# A minibinder for D-glycerate 2-kinase

Our target is D-glycerate 2-kinase from Methylobacteriaceae: MTGPRYVEEHTAQWRGVSLRIQWEPRFLNTNALAQPGHLQIESTAPRRAPLPITETGYLSWFTAPALVQESGGPVAFVLQWLDAEASGPAWAQAEGDRQQLTLFG

We start from this binder: SLKIYSKEELKKLVEEYLKKRKYEELFEIILNKENAKVFLEAAKEAEPEPSIEASYENMADIIEALLQ

Computed backbone of the complex, before any changes:
């Protein structure tokens, strides 16, 4: 049984950065039960701001829909992922450097 | 209607399709038991270009998860 493709559109905030999150739980236009899910994650304000998961502020990523569901949905999945990656020292250092640059103007 | 690809055919096709971002077409080819198995074996030996390395690894991971 095949239904129309559906792309969920979401917005969210992560540490002051606005995000656009697109989620396709059934990426393939087939009636196969096993489907890759597709996430597109973009910083929208500041536009294309770096994130722990993407230096350019945009990421296309495939994952199992069950993993996204287990996290509580695509927004929860992405925010948890960002928090996990942000706990690394490399991200904390880079974030501090950017904040100092804006203070000195 | 599904074509079974050799290891060498899949190596070329997967890299080409990832570079061109033809993800749906790629899944339609490799998301069957025969082609997926050959792809996962090829992925263990692959040295993809840096520009597609993350996408290649992501594809291998999702194919493996979907076959379970």
């Amino acid at each position: 049984m095949t239904g129309p493709r559906y792309v969920e559109e979401h917005t969210a905030q992560w540490r002051g950065v606005s995000l656009r999150i697109q989620w396709e739980p059934r990426f393939l236009n087939t009636n196969a039960l096993a489907q890759p899910g597709h996430l597109q994650i973009e910083s929208t304000a500041p536009r294309r701001a770096p994130l722990p998961i993407t230096e350019t502020g945009y990421l296309s990523w495939f994952t199992a829909p069950a993993l996204v569901q287990e996290s509580g949905g695509p927004v929860a999945f992405v925010l948890q992922w960002l928090d996990a990656e942000a706990s690394g020292p490399a991200w904390a250092q880079a974030e501090g450097d950017r904040q100092q640059l804006t203070l000195f103007g | 209607s599904l074509k079974i690809y050799s290891k060498e055919e899949l190596k070329k096709l997967v890299e080409e399709y990832l570079k061109k971002r033809k993800y749906e077409e790629l899944f339609e080819i490799i998301l069957n038991k025969e082609n997926a198995k050959v792809f996962l074996e090829a992925a263990k030996e692959a040295e993809p270009e840096p520009s597609i390395e993350a996408s290649y690894e992501n594809m291998a991971d999702i194919i493996e998860a979907l076959l379970q």

Every structure and binding outcome here comes from prediction, and none from measurement.

## Helix 1 and the helices facing the target

Let's talk about glycine in place of the binder's Val14. It is predicted to help binding. Neither residue makes steady contact with the target from this spot in helix 1, so the effect is presumably indirect. Elsewhere, the binder's Arg21 gains a salt bridge to the target's Glu42, while its Leu66 leaves the target's Ala34 and Pro36. This variant becomes the parent, the design we build on and compare against.

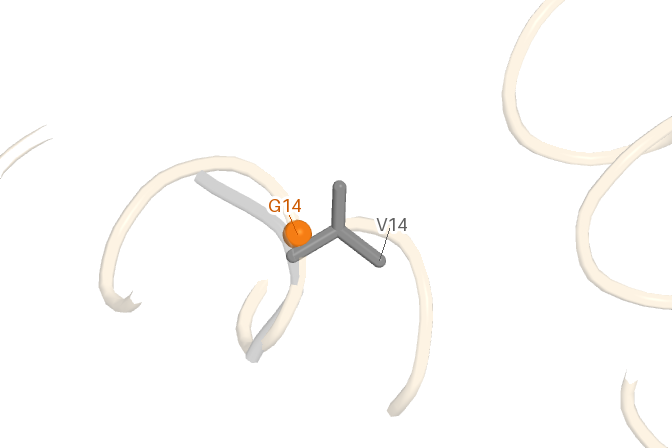
Glycine in place of Val14, with the old side chain gray, the new residue orange, and no target residue (blue in close-ups) near enough to draw. Each close-up shows one of several predicted models, with close polar atoms joined by dashes; some don't hold up in repeat predictions, and the text doesn't count them.

Now two mutations are made to the binder: glutamate in place of Ala54 and alanine in place of Ser55. The predicted outcome is a steep decline, with no reliable placement on the target. In the parent, Ser55 hydrogen-bonds to the backbone of the target's Ser60. Alanine has no hydroxyl to offer, and glutamate brings charge near the target's hydrophobic Leu59 and Trp61. Either could be responsible.

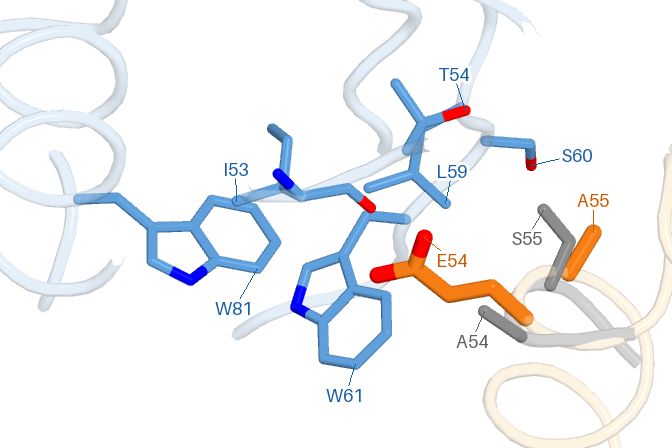
Glutamate in place of Ala54 and alanine in place of Ser55, overlaid on the parent's pose beside the target's Leu59, Ser60 and Trp61.

Per the model, phenylalanine in place of Tyr23 with lysine in place of Ile62 probably impairs recognition of the target. Phenylalanine keeps the ring's packing but drops the hydrogen bond to the target's Tyr58. Lysine loses the target's Pro36 and sets a charged side chain against its Phe62. We can't separate these possible costs.

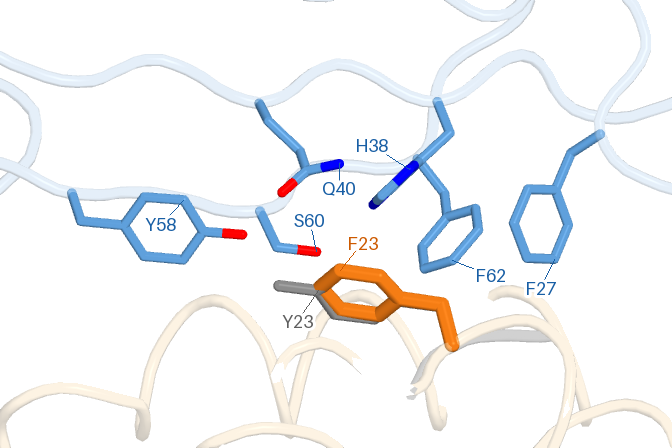
Phenylalanine in place of Tyr23, among the target's Phe27, His38, Gln40, Tyr58 and Ser60.

Let's turn to histidine in place of the binder's Phe27 and proline in place of Leu31. The pair is predicted to hurt binding badly, and no convincing complex emerges. Both original residues rest on the target's Leu28, and the ring also meets the target's Phe27 and Phe62. Histidine may be too polar for that patch, and proline may distort helix 2.

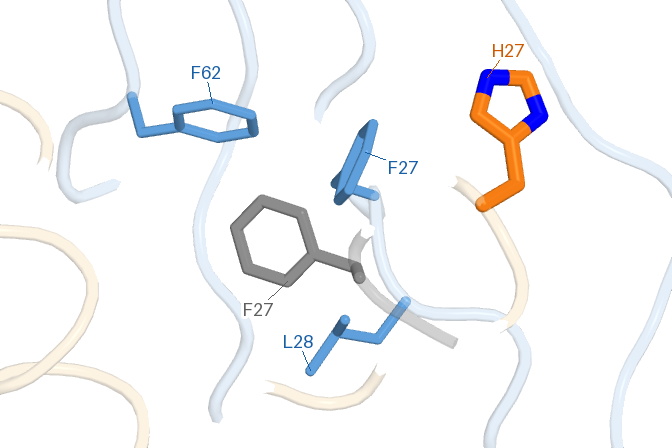
Histidine in place of Phe27, overlaid on the parent's pose beside the target's Phe27, Leu28 and Phe62.

We change helix 4, with glutamine in place of Ser55 and phenylalanine in place of Met59. Computed binding is about the same, so we keep the parent. Glutamine preserves the hydrogen bond to the target's Ser60 backbone and reaches its Leu59, while phenylalanine, like methionine, only grazes its Phe62. Notice that the binder's Arg21 loses its salt bridge at no apparent cost.

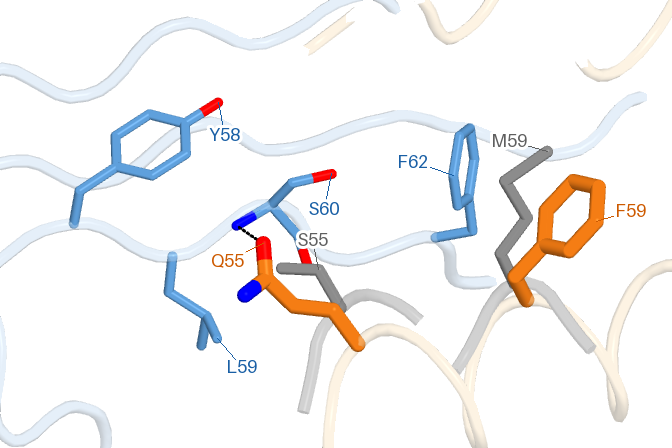
Glutamine in place of Ser55 and phenylalanine in place of Met59, near the target's Leu59, Ser60 and Phe62.

## Around the target's Tyr58 and Ser60

According to the model, glycine in place of Arg21 with asparagine in place of Ser55 probably weakens recognition. Glycine gives up arginine's contacts with the target's Glu42 and Tyr58. Asparagine only brushes the target's Ser60, without the backbone hydrogen bond, and the binder's Tyr23 loses its own bond to Tyr58. Several polar links go at once, so neither mutation alone takes the blame.

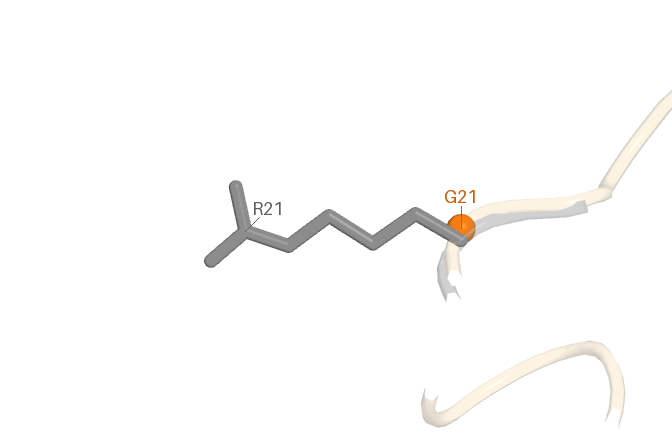
Glycine in place of Arg21, with the parent overlaid on the new pose and no target residue near enough to draw.

Let's look at asparagine in place of Ser55 again, now with valine in place of Ile62. This is predicted to hurt binding. The bond to the target's Ser60 is again missing, and the shorter valine trades the target's Pro36 for Thr63. The binder also shifts, and its Arg21 loses its contacts. Asparagine may have an awkward reach for that backbone, though we haven't seen it alone.

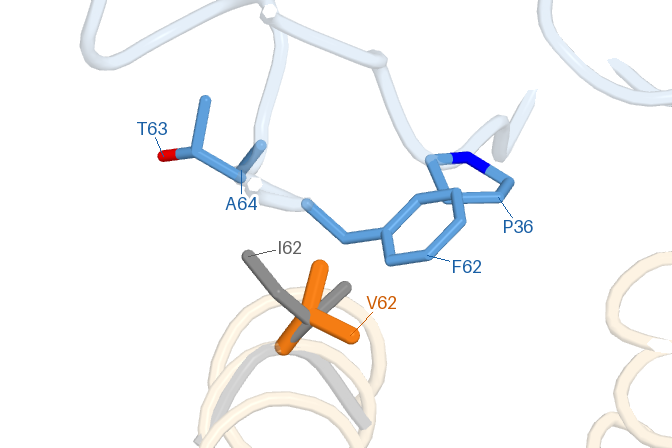
Valine in place of Ile62, with the parent overlaid on the new pose near the target's Pro36, Phe62 and Thr63.

A single mutation is made to the binder: tyrosine in place of Arg21. The modelled outcome is a large decline. From this loop, tyrosine still lies against the target's Tyr58, but it cannot form a salt bridge with Glu42. That's a tempting explanation, except that we've already seen the bridge go without a penalty. The contacts don't account for a drop this big.

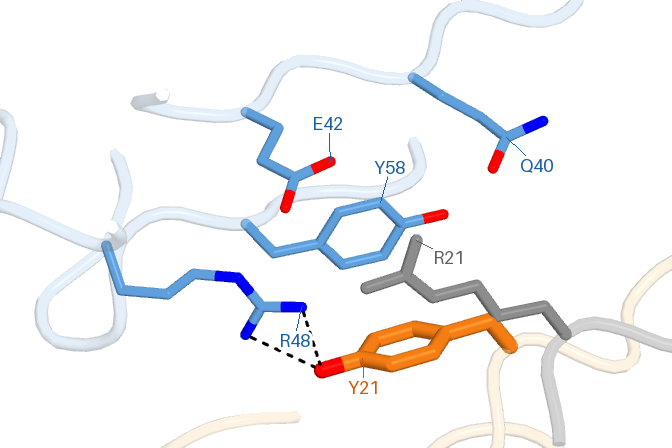
Tyrosine in place of Arg21, near the target's Gln40, Glu42, Arg48 and Tyr58.

Per the model, valine in place of Tyr23 with tryptophan in place of Ser55 probably impairs recognition severely. There is no trustworthy pose, so we reason from the parent, where Tyr23 spans the target's Phe27, His38, Gln40 and Ser60 and bonds to its Tyr58. Valine is likely too small for that job, and tryptophan may be too bulky beside Ser60.

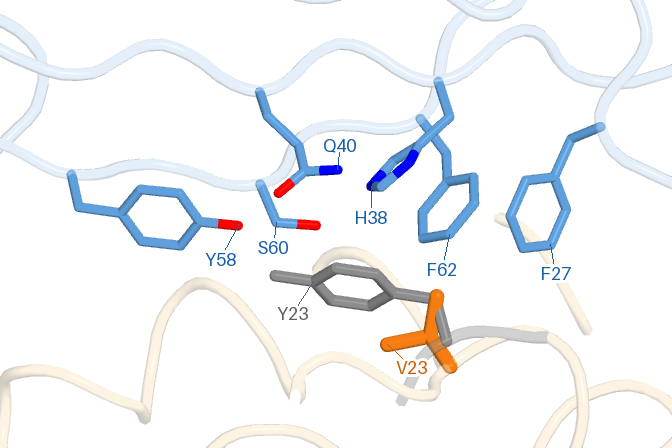
Valine in place of Tyr23, overlaid on the parent's pose among the target's Phe27, His38, Gln40, Tyr58 and Ser60.

## Helix 2, helix 4 and the loops leading into them

Let's talk about lysine in place of the binder's Glu24, with threonine in place of Ser55. Together they are predicted to help binding. The old glutamate pairs with the target's Arg5 but sits near the target's own Glu24. Lysine reverses this, pairing with that glutamate while sitting near the like charge of Arg5, and it adds a hydrogen bond to the backbone of the target's Phe27. Threonine keeps the bond to the target's Ser60. The extra hydrogen bond may explain the gain, though neither mutation is isolated. Both go into the new parent, in which Arg21 has lost its salt bridge.

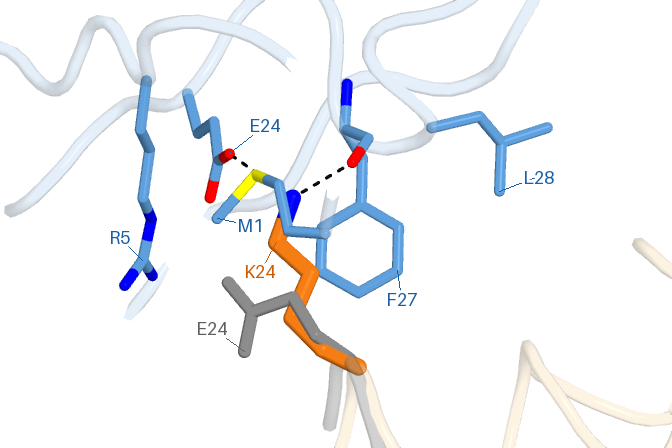
Lysine in place of the binder's Glu24, near the target's Arg5, Glu24 and Phe27.

Next we alter helix 2, with tyrosine in place of Phe27 and phenylalanine in place of Glu28. The expected outcome for binding is a sharp decline. Tyrosine keeps the target's Phe27 and Phe62 but loses its Leu28, and a hydroxyl may be unwelcome in this oily patch. Binder position 28 makes no lasting contact either way, though it could matter indirectly.

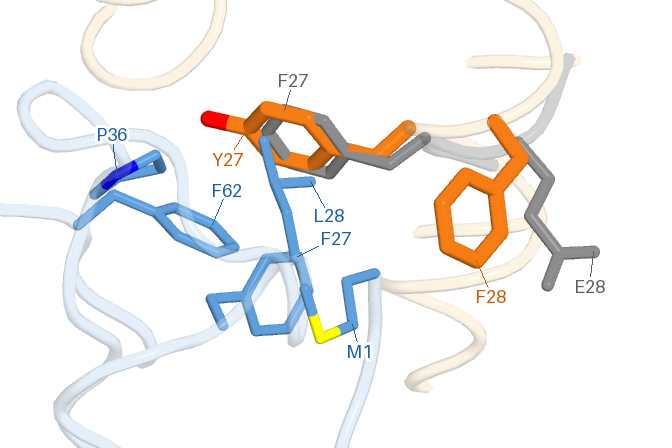
Tyrosine in place of Phe27 and phenylalanine in place of Glu28, with the target's Phe27, Leu28, Pro36 and Phe62.

The model suggests that isoleucine in place of Ala54 probably leaves recognition intact. Alanine only skims the target's Leu59 and Trp61, whereas isoleucine settles against both. So there is room for a larger hydrophobic group, but filling it brings no evident reward, and the parent stays.

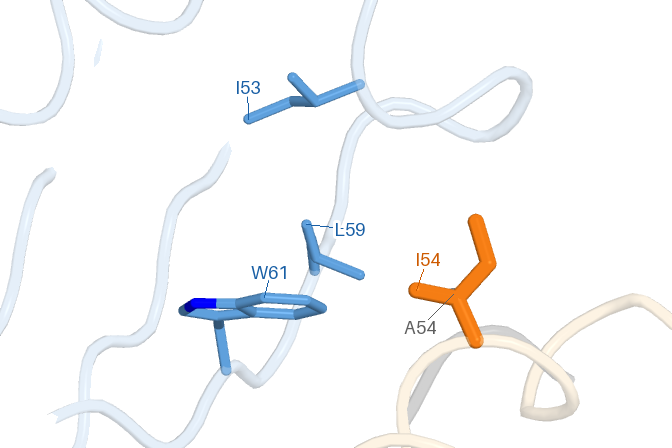
Isoleucine in place of Ala54, beside the target's Ile53, Leu59 and Trp61.

Let's consider proline in place of Ala54 and arginine in place of Leu66. They are predicted to hurt binding greatly, leaving the binder's placement uncertain. In the parent, Ala54 hardly meets the target and Leu66 has no steady contact, so lost packing explains little. Proline may disturb helix 4, but we can't exclude the arginine.

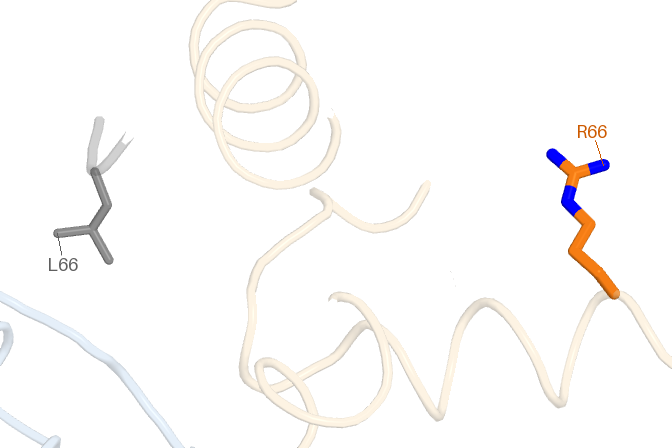
Arginine in place of Leu66, overlaid on the parent's pose, with no target residue near enough to draw.

The binder now receives glutamine in place of Lys24 and leucine in place of Phe27. The computed outcome is a large decline. Glutamine still touches the target's Arg5 and Phe27 but makes neither lysine's salt bridge nor its backbone hydrogen bond. Leucine, like tyrosine earlier, misses the target's Leu28. Both losses plausibly contribute.

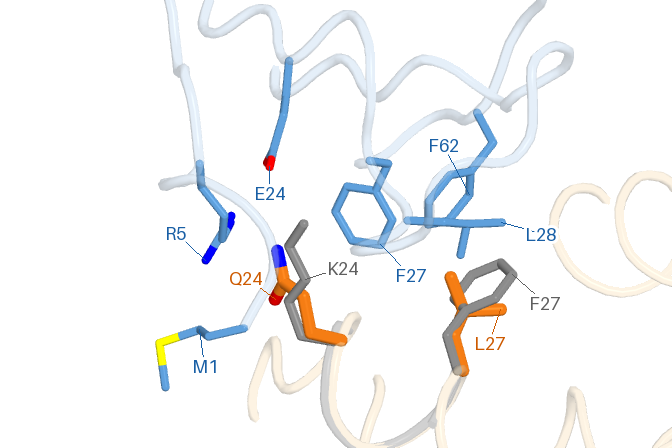
Glutamine in place of Lys24 and leucine in place of Phe27, near the target's Arg5, Glu24, Phe27, Leu28 and Phe62.

Per the model, tryptophan in place of the binder's Phe27 with glutamate in place of Ser51 probably enhances recognition. Tryptophan holds on to the target's Phe27, Leu28 and Phe62. Where serine has no steady partner, glutamate forms a salt bridge with the target's Arg48, hydrogen-bonds to its Thr56 and lies against its Tyr58. That new foothold is an appealing explanation, but tryptophan may share the credit. We carry both mutations forward.

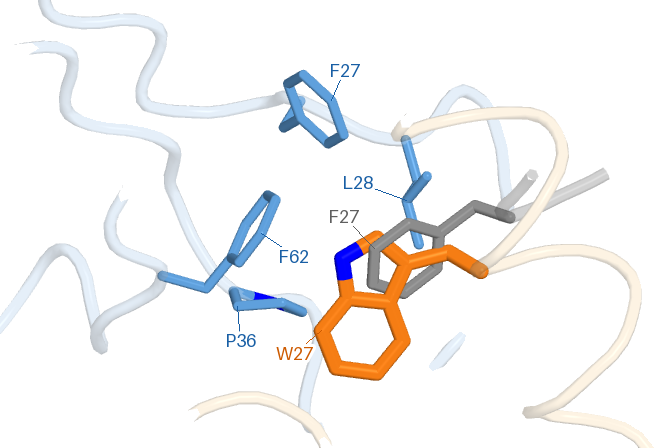
Tryptophan in place of the binder's Phe27, among the target's Phe27, Leu28, Pro36 and Phe62.

Let's talk about methionine in place of Arg21. It is predicted to hurt binding. Methionine keeps the packing against the target's Tyr58 and removes a positive charge near its Arg48, which sounds helpful. However, the binder's Glu51 loses its hydrogen bond to the target's Thr56. Perhaps arginine supports the surrounding polar contacts, though its own contacts don't settle the question.

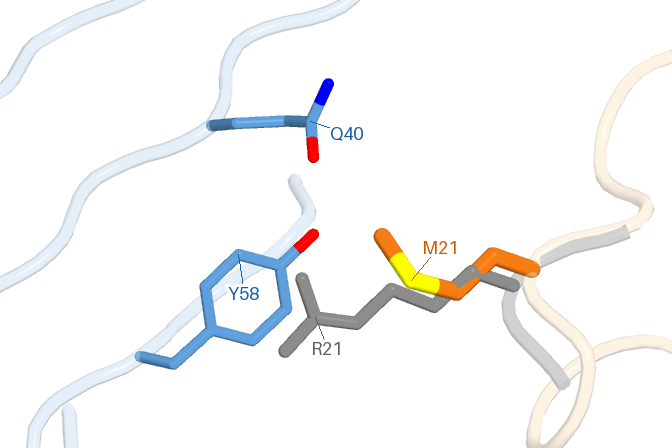
Methionine in place of Arg21, beside the target's Gln40 and Tyr58.

## The whole interface

The best design carries Gly14, Lys24, Trp27, Glu51 and Thr55. Its interface is confidently modelled, and it is predicted to bind far better than the starting design.

Here is its sequence: SLKIYSKEELKKLGEEYLKKRKYKELWEIILNKENAKVFLEAAKEAEPEPEIEATYENMADIIEALLQ

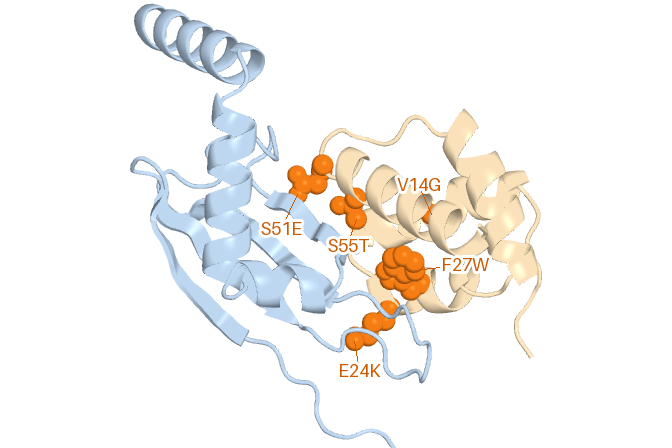
The whole complex, with the target pale blue, the binder pale orange and the side chains that differ from the start as orange spheres.

So what does this target want? The predictions favor a large, hydrophobic aromatic at binder position 27, phenylalanine or tryptophan, covering the target's Phe27, Leu28 and Phe62. Beside it they favor tyrosine at 23, whose ring packs broadly while its hydroxyl reaches the target's Tyr58. The binder's Asn58, Met59 and Ile62 gather around the target's Phe62, with Asn58 bonding to its backbone.

Around that core, they favor lysine at 24 for the target's Glu24, glutamate at 51 for its Arg48, and a side chain at 55 that can bond to its Ser60 backbone, as threonine, serine and glutamine do. They also prefer arginine at 21 and glycine at 14, for reasons the contacts leave open.

The clearest thing to avoid is replacing Arg21. On evidence from paired mutations only, the predictions also discourage prolines in the contacting helices, loss of Tyr23 or Ile62, histidine, tyrosine or leucine at 27, and alanine, asparagine or tryptophan at 55.